The starting design is a nanobody (VHH) that sits against helices and loops of a rhodanese-like domain-containing protein from Nitrospinota, using all three CDRs and part of its framework. Every structure and binding outcome described here is computed rather than measured.

Target sequence: MEHISADELHNRIATLSPEDLILDVRSPSEFNEGHIEGAQNTPHEEVTGEADSLKSHKTVYVHCKMGGRAKIAAEALQGAGLENIVCVSDGGMQRWIDMDWPVVK

Starting design: QVQLQESGGGLVQPGGSLRLSCAASGRIGSNYYMSWFRQAPGKEREFVATALDEGGGAFYADSVQGRFTVSRDNAKNTVYLQMNSLKPEDTAVYYCAIFELGEDDRLRPYWGQGTQVTVSS

Predicted complex (target, then binder):
């Protein structure tokens, strides 16, 4: 499973296709306070319930606040048979906010 | 500072059952996940199961879904893995792990020493 930083995710944003998905595994309240445009929110405890729909994407980028919940979620999804997971394991929305990168509500 | 001790491994015939235990000692924060991983000879360590909390939330690898059940007892700081319908491909060293989620939303891993499970006729 590929692991990237929040900075690398940000560098890739302009080249993502409509078939790629950014999966935000923070709580709904954290997501509603600000998230990456186009991201889907599924709390990390619930990600395996979305496994079938997540398989339909080319690449699923899993992120959270600092990488901790993303690691838990990505491991669970890979264990469930997904082969298209990229884990944002170093940084996340905290880095996005710190760098003043675009955030939507 | 967290120390993990696995027990319950052994030799069992195909179709049999084993129950692994892992007791944690030392200072653990209030927010943590208890997991099982396994490693067969010459292979990378792979995820088996995670107990999210005592309430029964859990993740399972596809290869063990329906056969293995993970649970935890927070009062004893112990995680269990009930392994049923064992197959030769389940043969591995099984590792207990704790992932402590800090206030900064970072994981701190702690690993046990491992316990051998062998499934052969």
């Amino acid at each position: 499973m590929e692991h990237i930083s929040a900075d690398e995710l940000h560098n890739r944003i302009a080249t993502l296709s409509p078939e790629d998905l950014i999966l935000d595994v923070r709580s709904p309240s954290e997501f509603n306070e600000g998230h990456i445009e186009g991201a889907q929110n599924t709390p990390h405890e619930e990600v395996t319930g979305e496994a079938d729909s997540l398989k339909s994407h080319k690449t699923v980028y899993v992120h959270c606040k600092m990488g901790g919940r993303a690691k838990i979620a990505a491991e669970a999804l890979q264990g469930a048979g997904l082969e298209n997971i990229v884990c944002v394991s170093d940084g996340g929305m905290q880095r996005w906010i710190d760098m003043d990168w675009p955030v939507v509500k | 500072q967290v120390q993990l001790q696995e027990s319950g491994g052994g030799l069992v015939q195909p179709g049999g059952s084993l129950r692994l235990s892992c007791a944690a000692s030392g200072r653990i924060g209030s927010n943590y996940y208890m997991s099982w991983f396994r490693q067969a000879p010459g292979k990378e360590r792979e995820f088996v199961a995670t107990a999210l909390d005592e309430g029964g939330g859990a993740f399972y690898a596809d290869s063990v879904q329906g056969r293995f059940t993970v649970s935890r007892d927070n009062a004893k700081n112990t995680v269990y893995l009930q392994m049923n319908s064992l197959k030769p491909e389940d043969t591995a060293v099984y590792y207990c792990a704790i992932f402590e989620l800090g206030e900064d939303d970072r994981l701190r891993p702690y690993w046990g020493q491992g316990t051998q499970v062998t499934v052969s006729s």

Residues are numbered sequentially along each chain, not by an antibody scheme. In the binder's CDR1, Y33 hydrogen-bonds to target H44 and touches I72. In CDR2, L52 meets target E45, while F59 lies against E45, V47, T48 and A76. CDR3 residues F99, L101, D105, R106 and L107 together cover target K65, M66, G68, R69, K71 and I72. From the framework, F37 and F47 rest on target E75, and A61 and D62 reach the target's G79 and A80 stretch.

Step 1. Binder R106, in CDR3, rests against target M66. Is the R106→V variant predicted to be a stronger or weaker binder than the starting design?

Result: Much weaker. The variant cannot be placed on the target with confidence, so its contacts are unknown. Arginine's long chain may offer methionine a surface that short, branched valine cannot. R106 stays.

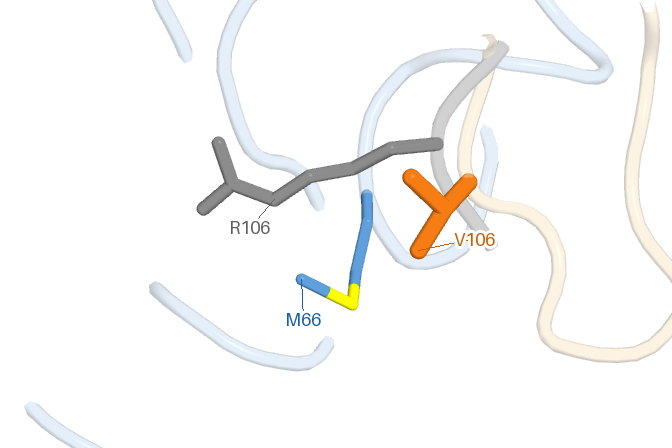
R106→V beside target M66, with the old side chain gray, the new one orange and the target blue. These views use one predicted model apiece and draw its polar contacts as dashes; only those that persist from model to model count as bonds in the text.

Step 2. Binder F99, in CDR3, touches target I72. Following F99→D, how does predicted binding compare with that of the starting design?

Result: It is better. D99 still touches I72, so the contacts do not explain the gain. Perhaps a smaller side chain fits this spot more easily than a ring. The swap is carried forward, giving a new best design so far.

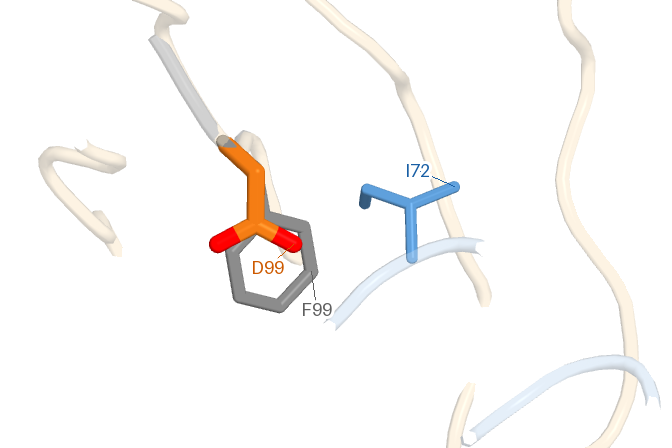
F99→D beside target I72.

Step 3. Binder P109, in CDR3, has no consistent contact with the target. P109→Y: keep or toss, going by predicted binding?

Result: Toss, as predicted binding worsens greatly. No reliable arrangement of the complex emerges. Proline restricts the backbone, so it may help hold CDR3 in shape in a way tyrosine does not.

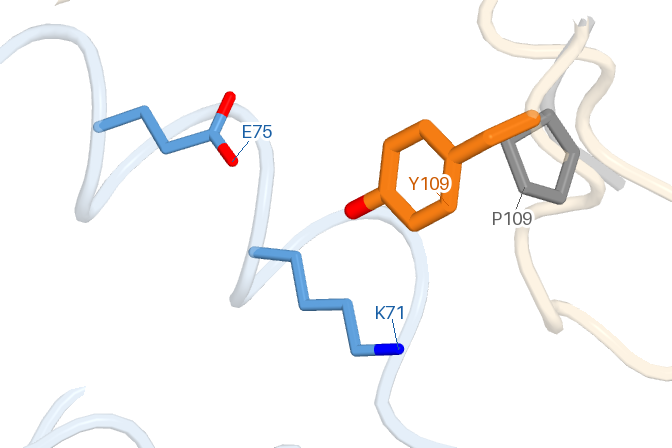
P109→Y with target K71 and E75.

Step 4. Binder F59, in CDR2, lies against target E45, V47, T48 and A76. Is F59→Y expected to lose or gain affinity relative to the best design so far?

Result: It is expected to lose a great deal, and its position on the target is uncertain. Tyrosine adds only a hydroxyl, which suggests that this partly nonpolar patch poorly accommodates the extra polarity or length. F59 stays.

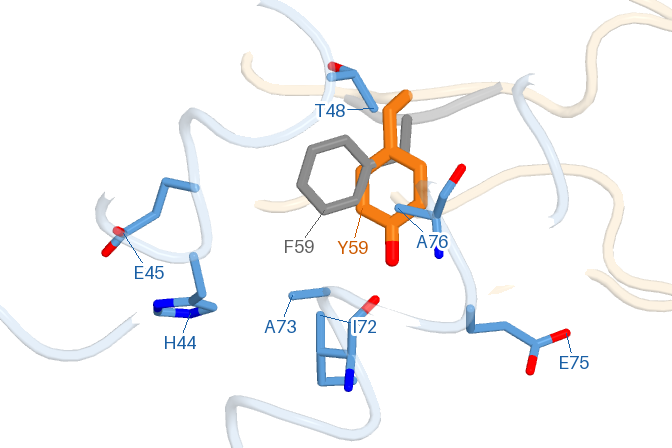
F59→Y laid onto the earlier design's pose, with target residues including H44, E45, T48 and A76.

Step 5. Binder G102, in CDR3, makes no lasting target contact. A colleague thinks G102→L binds more poorly than the best design so far. Does the prediction agree?

Result: No, it is predicted to bind far more strongly. L102 makes no lasting contact either, but its neighbour L101 now touches target R69. Replacing flexible glycine may settle the loop into a shape that suits the target. The swap joins F99→D in the best design so far.

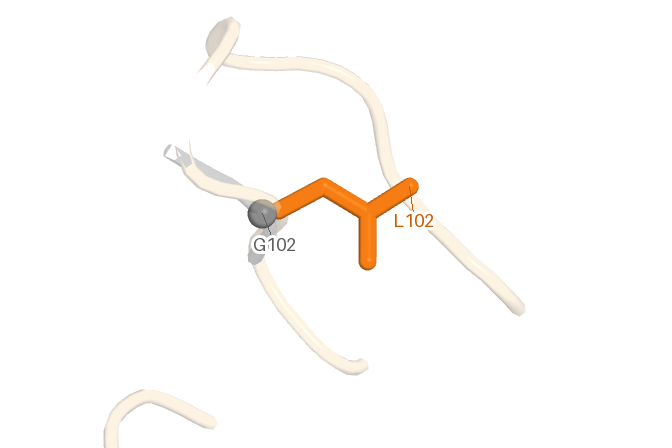
G102→L, with no target residue near enough to be drawn.

Step 6. Binder R106 leans on M66, in a target loop. Does R106→G favour or disfavour modelled binding?

Result: It strongly disfavours it. G106 has no consistent target contact. Binder F47 also leaves target E75, and binder D105 loses a hydrogen bond to the backbone of target R69. Taken with the valine result, this suggests that the long arginine both covers M66 and helps seat its neighbours. The swap is dropped.

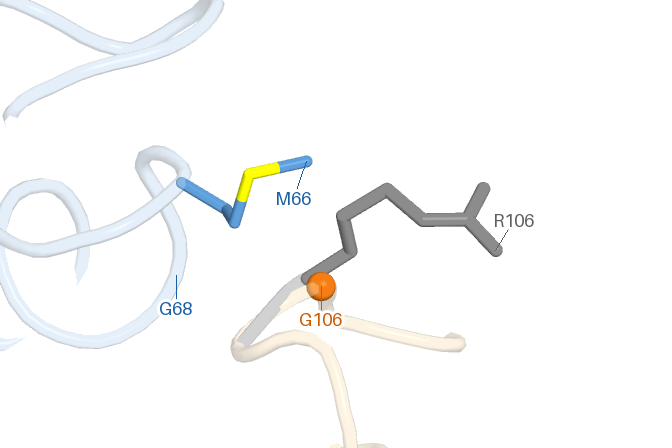
R106→G with target M66 and G68.

Step 7. Binder G57, in CDR2, does not steadily touch the target. Is G57→S predicted to give a stronger or weaker binder than the best design so far?

Result: Neither, the two are about on par. S57 also stays clear of the target, so a small side chain here probably changes little. G57 is retained.

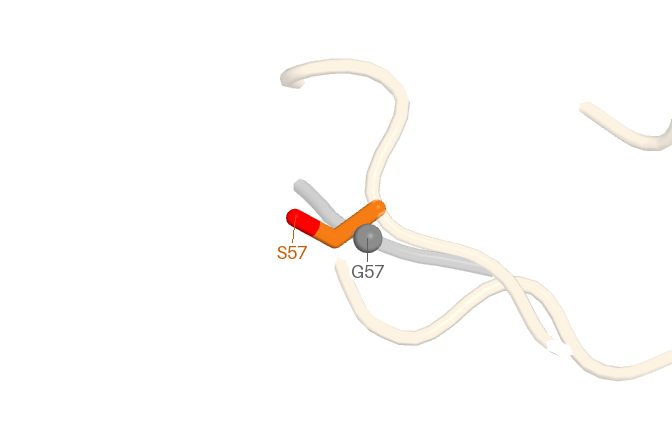
G57→S, with no target residue within drawing range.

Step 8. Binder D105, in CDR3, nestles against target K65, M66 and R69 and hydrogen-bonds to their backbones. It also forms a salt bridge with R69, and its own backbone bonds to that of target G68. Following D105→S, how does computed binding compare with the best design so far?

Result: It is far worse. S105 still touches K65 and M66 and keeps the G68 bond, but the other hydrogen bonds and the salt bridge disappear, as does binder L101's contact with R69. A carboxylate suits a site offering backbone NH groups beside an arginine, and a neutral hydroxyl appears to be a poor substitute. D105 stays.

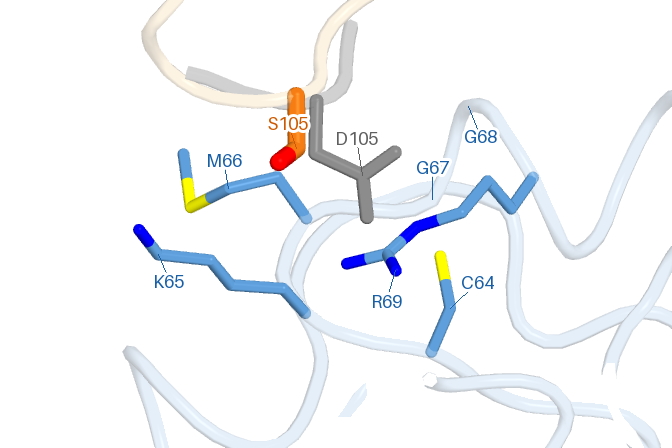
D105→S against the target stretch from C64 to R69.

Step 9. Binder D99 sits against target I72. On predicted binding, is D99→E a swap to keep or toss?

Result: Toss, since predicted binding worsens. E99 touches I72 too, so the contacts give no explanation. Aspartate outperforms both phenylalanine and glutamate, which hints that compactness matters and that negative charge alone is not enough.

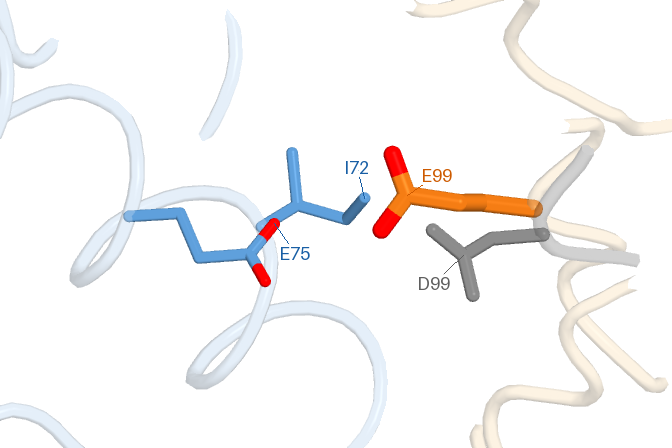
D99→E with target I72 and E75.

Step 10. Binder L107, in CDR3, lies on target helix residues G68, K71 and I72. Does L107→T lose or gain predicted affinity relative to the best design so far?

Result: It loses heavily. T107 keeps G68 and hydrogen-bonds to K71, but gives up I72. Binder D99 also loses I72, while F37 and F47 leave target E75, with F47 now meeting target G79. Leucine's nonpolar reach seems to seat the binder in a way the new hydrogen bond cannot replace. L107 stays.

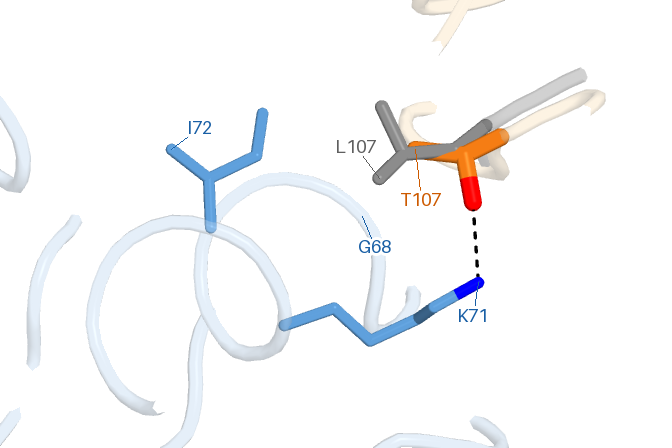
L107→T with target G68, K71 and I72.

Step 11. Binder D105 bonds to the target backbone at K65, M66, G68 and R69, and pairs with R69's charge. Is a colleague right to expect poorer modelled binding from D105→P than from the best design so far?

Result: Yes, it is far poorer, and the variant has no trustworthy placement. Like serine, proline lacks the carboxylate, which probably accounts for much of the loss. It also has no backbone NH to donate and may distort the loop. The swap is dropped.

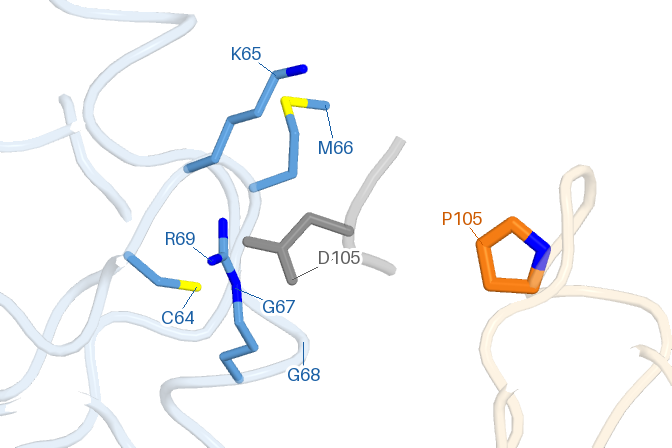
D105→P laid onto the earlier design's pose, beside target C64 to R69.

Step 12. Binder Y33, in CDR1, hydrogen-bonds to target H44 and lies against H44 and I72. Does Y33→K favour predicted binding or disfavour it?

Result: It disfavours it, by a wide margin. K33 instead forms a salt bridge with target E75, and the binder shifts. Binder F59, L101 and D105 pick up target G79, I72 and C64 respectively, but F37 and F47 lose E75, and L52 loses target E45. The tyrosine likely sets the binder's orientation, and a new charge pair does not appear to compensate. Y33 stays.

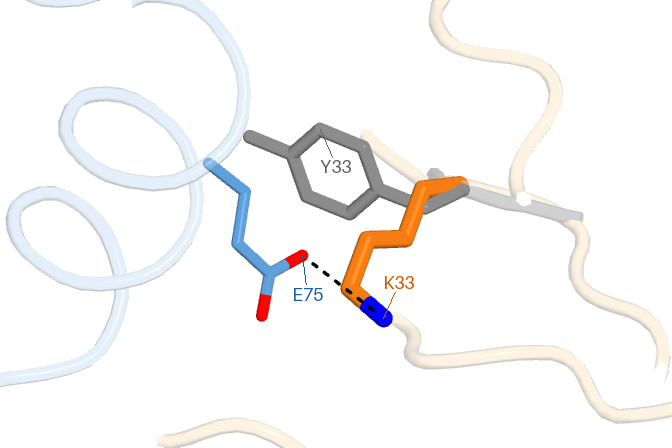
Y33→K with target E75, the old binder laid onto the new pose.

Step 13. Binder Y33 spans target H44 and I72. Is the Y33→S variant a stronger or weaker predicted binder than the best design so far?

Result: Much weaker. S33 hydrogen-bonds to target E75 and the binder again moves. Its L52 trades target E45 for E75, F59 gains target E75 and Q78, and F37 and F47 come off E75. Both a long and a short replacement abandon H44 and I72, pointing to a need for tyrosine's hydroxyl-bearing ring. The swap is dropped.

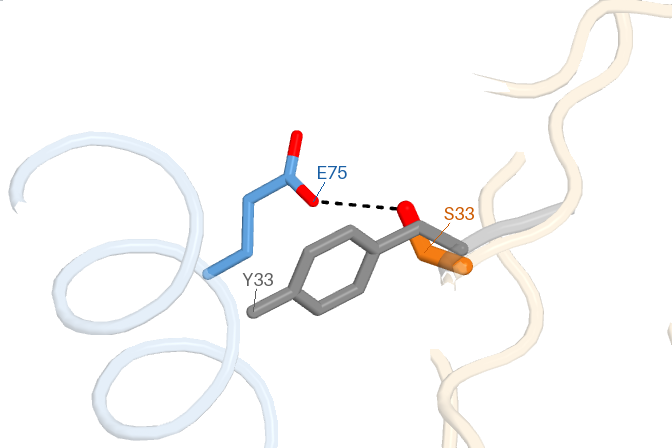
Y33→S with target E75, the old binder laid onto the new pose.

Step 14. Binder L107 contacts target G68, K71 and I72. Following L107→I, how does modelled binding compare with the best design so far?

Result: It is far worse. I107 keeps G68 and I72 but loses K71, and binder F47 loses target E75. Binder D99 gains a salt bridge with K71 but also comes close to the like-charged E75. Isoleucine and threonine both branch next to the backbone, so leucine's shape may matter as well as its hydrophobicity. L107 stays.

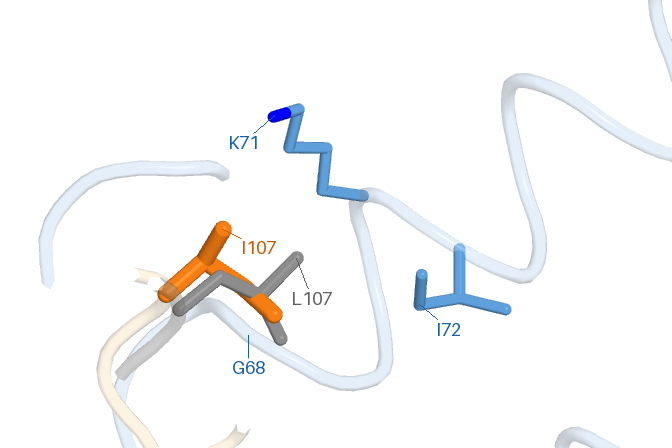
L107→I with target G68, K71 and I72.

Step 15. The ring of binder F59 covers target E45, V47, T48 and A76. F59→S: keep or toss, as far as computed binding goes?

Result: Toss, because computed binding falls sharply. The modelled complex is too uncertain to show new contacts. Small, polar serine presumably cannot cover the surface that the nonpolar ring does.

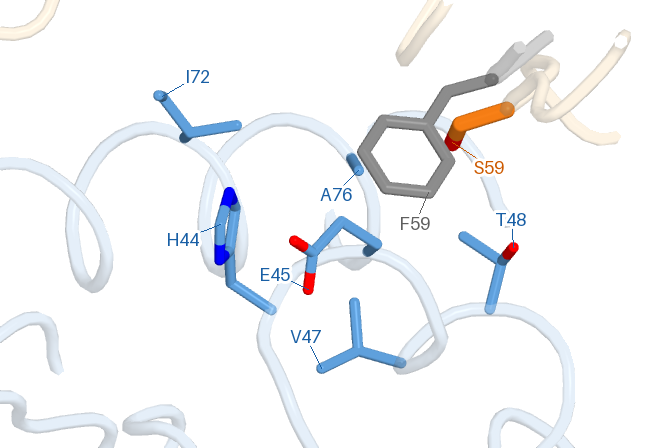
F59→S with target residues including E45, V47, T48 and A76.

Step 16. Binder F59 occupies the target patch formed by E45, V47, T48 and A76. Would F59→H lose or gain predicted affinity against the best design so far?

Result: It loses a large amount. H59 hydrogen-bonds to target T48 and the backbone of H44, and still touches E45, T48 and A76, but no longer V47. Tyrosine, serine and histidine are all more polar than phenylalanine, so the patch seems to prefer a nonpolar ring even over added hydrogen bonds. F59 stays.

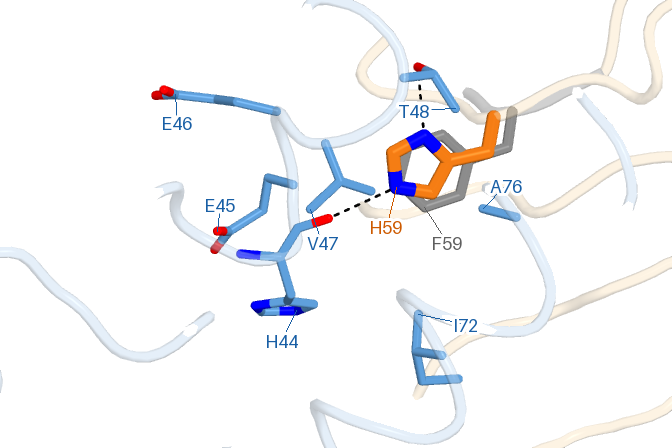
F59→H with target residues including H44, E45, V47, T48 and A76.

Step 17. Binder D104, in CDR3, only grazes target M66. Is it true, as a colleague suspects, that D104→N is predicted to bind more poorly than the best design so far?

Result: Yes, far more poorly. N104 brushes M66 just as lightly, leaving the loss unexplained by contacts. The swap removes a negative charge, which might matter for loop shape or for longer-range attraction to the target's basic residues. D104 stays.

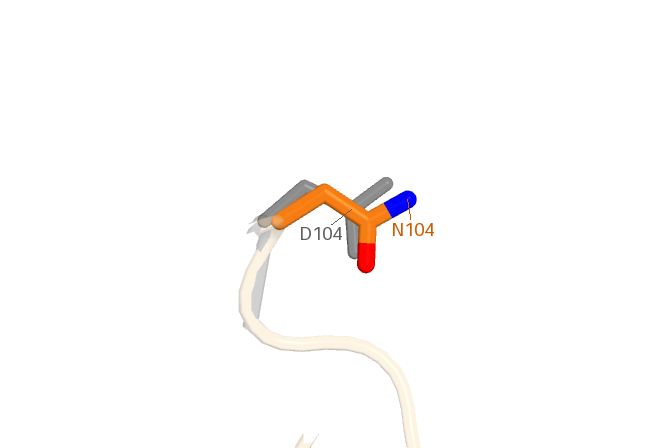
D104→N, with no target residue close enough to show.

The best design overall carries F99→D and G102→L. It is predicted to bind far better than the starting design, with moderate confidence in the modelled interface.

Final design: QVQLQESGGGLVQPGGSLRLSCAASGRIGSNYYMSWFRQAPGKEREFVATALDEGGGAFYADSVQGRFTVSRDNAKNTVYLQMNSLKPEDTAVYYCAIDELLEDDRLRPYWGQGTQVTVSS

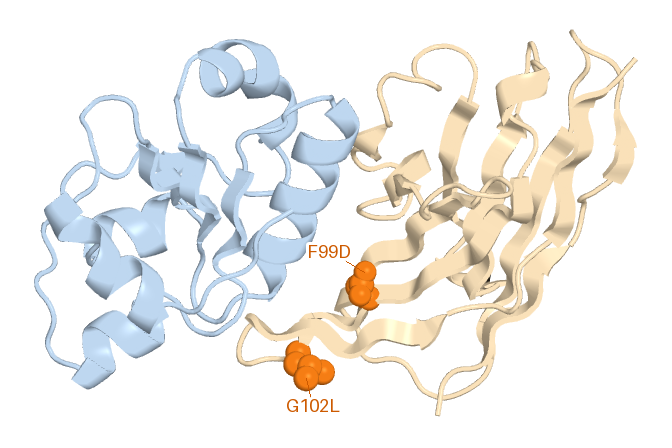
The whole final complex, with the target pale blue, the binder pale orange and the side chains from F99→D and G102→L as orange spheres.

For this target, the predictions favour an interface carried by binder Y33, F59 and D105 to L107. Position 33 suits a tyrosine bridging target H44 and I72, and position 59 a nonpolar ring over target V47, T48 and A76. Position 105 calls for a carboxylate facing the target backbone around K65 to R69, position 106 for a long side chain along target M66, and position 107 for leucine's particular shape against target G68, K71 and I72. Around these, the predictions prefer compact aspartate at 99, leucine over glycine at 102, and keeping D104 and P109, although the last three positions have little or no target contact.

They disfavour polar replacements at 59, branching next to the backbone at 106 or 107, and removing the acids at 104 or 105. At 33, 59 and 107, they also argue against giving up a well-fitted side chain for a new hydrogen bond or salt bridge.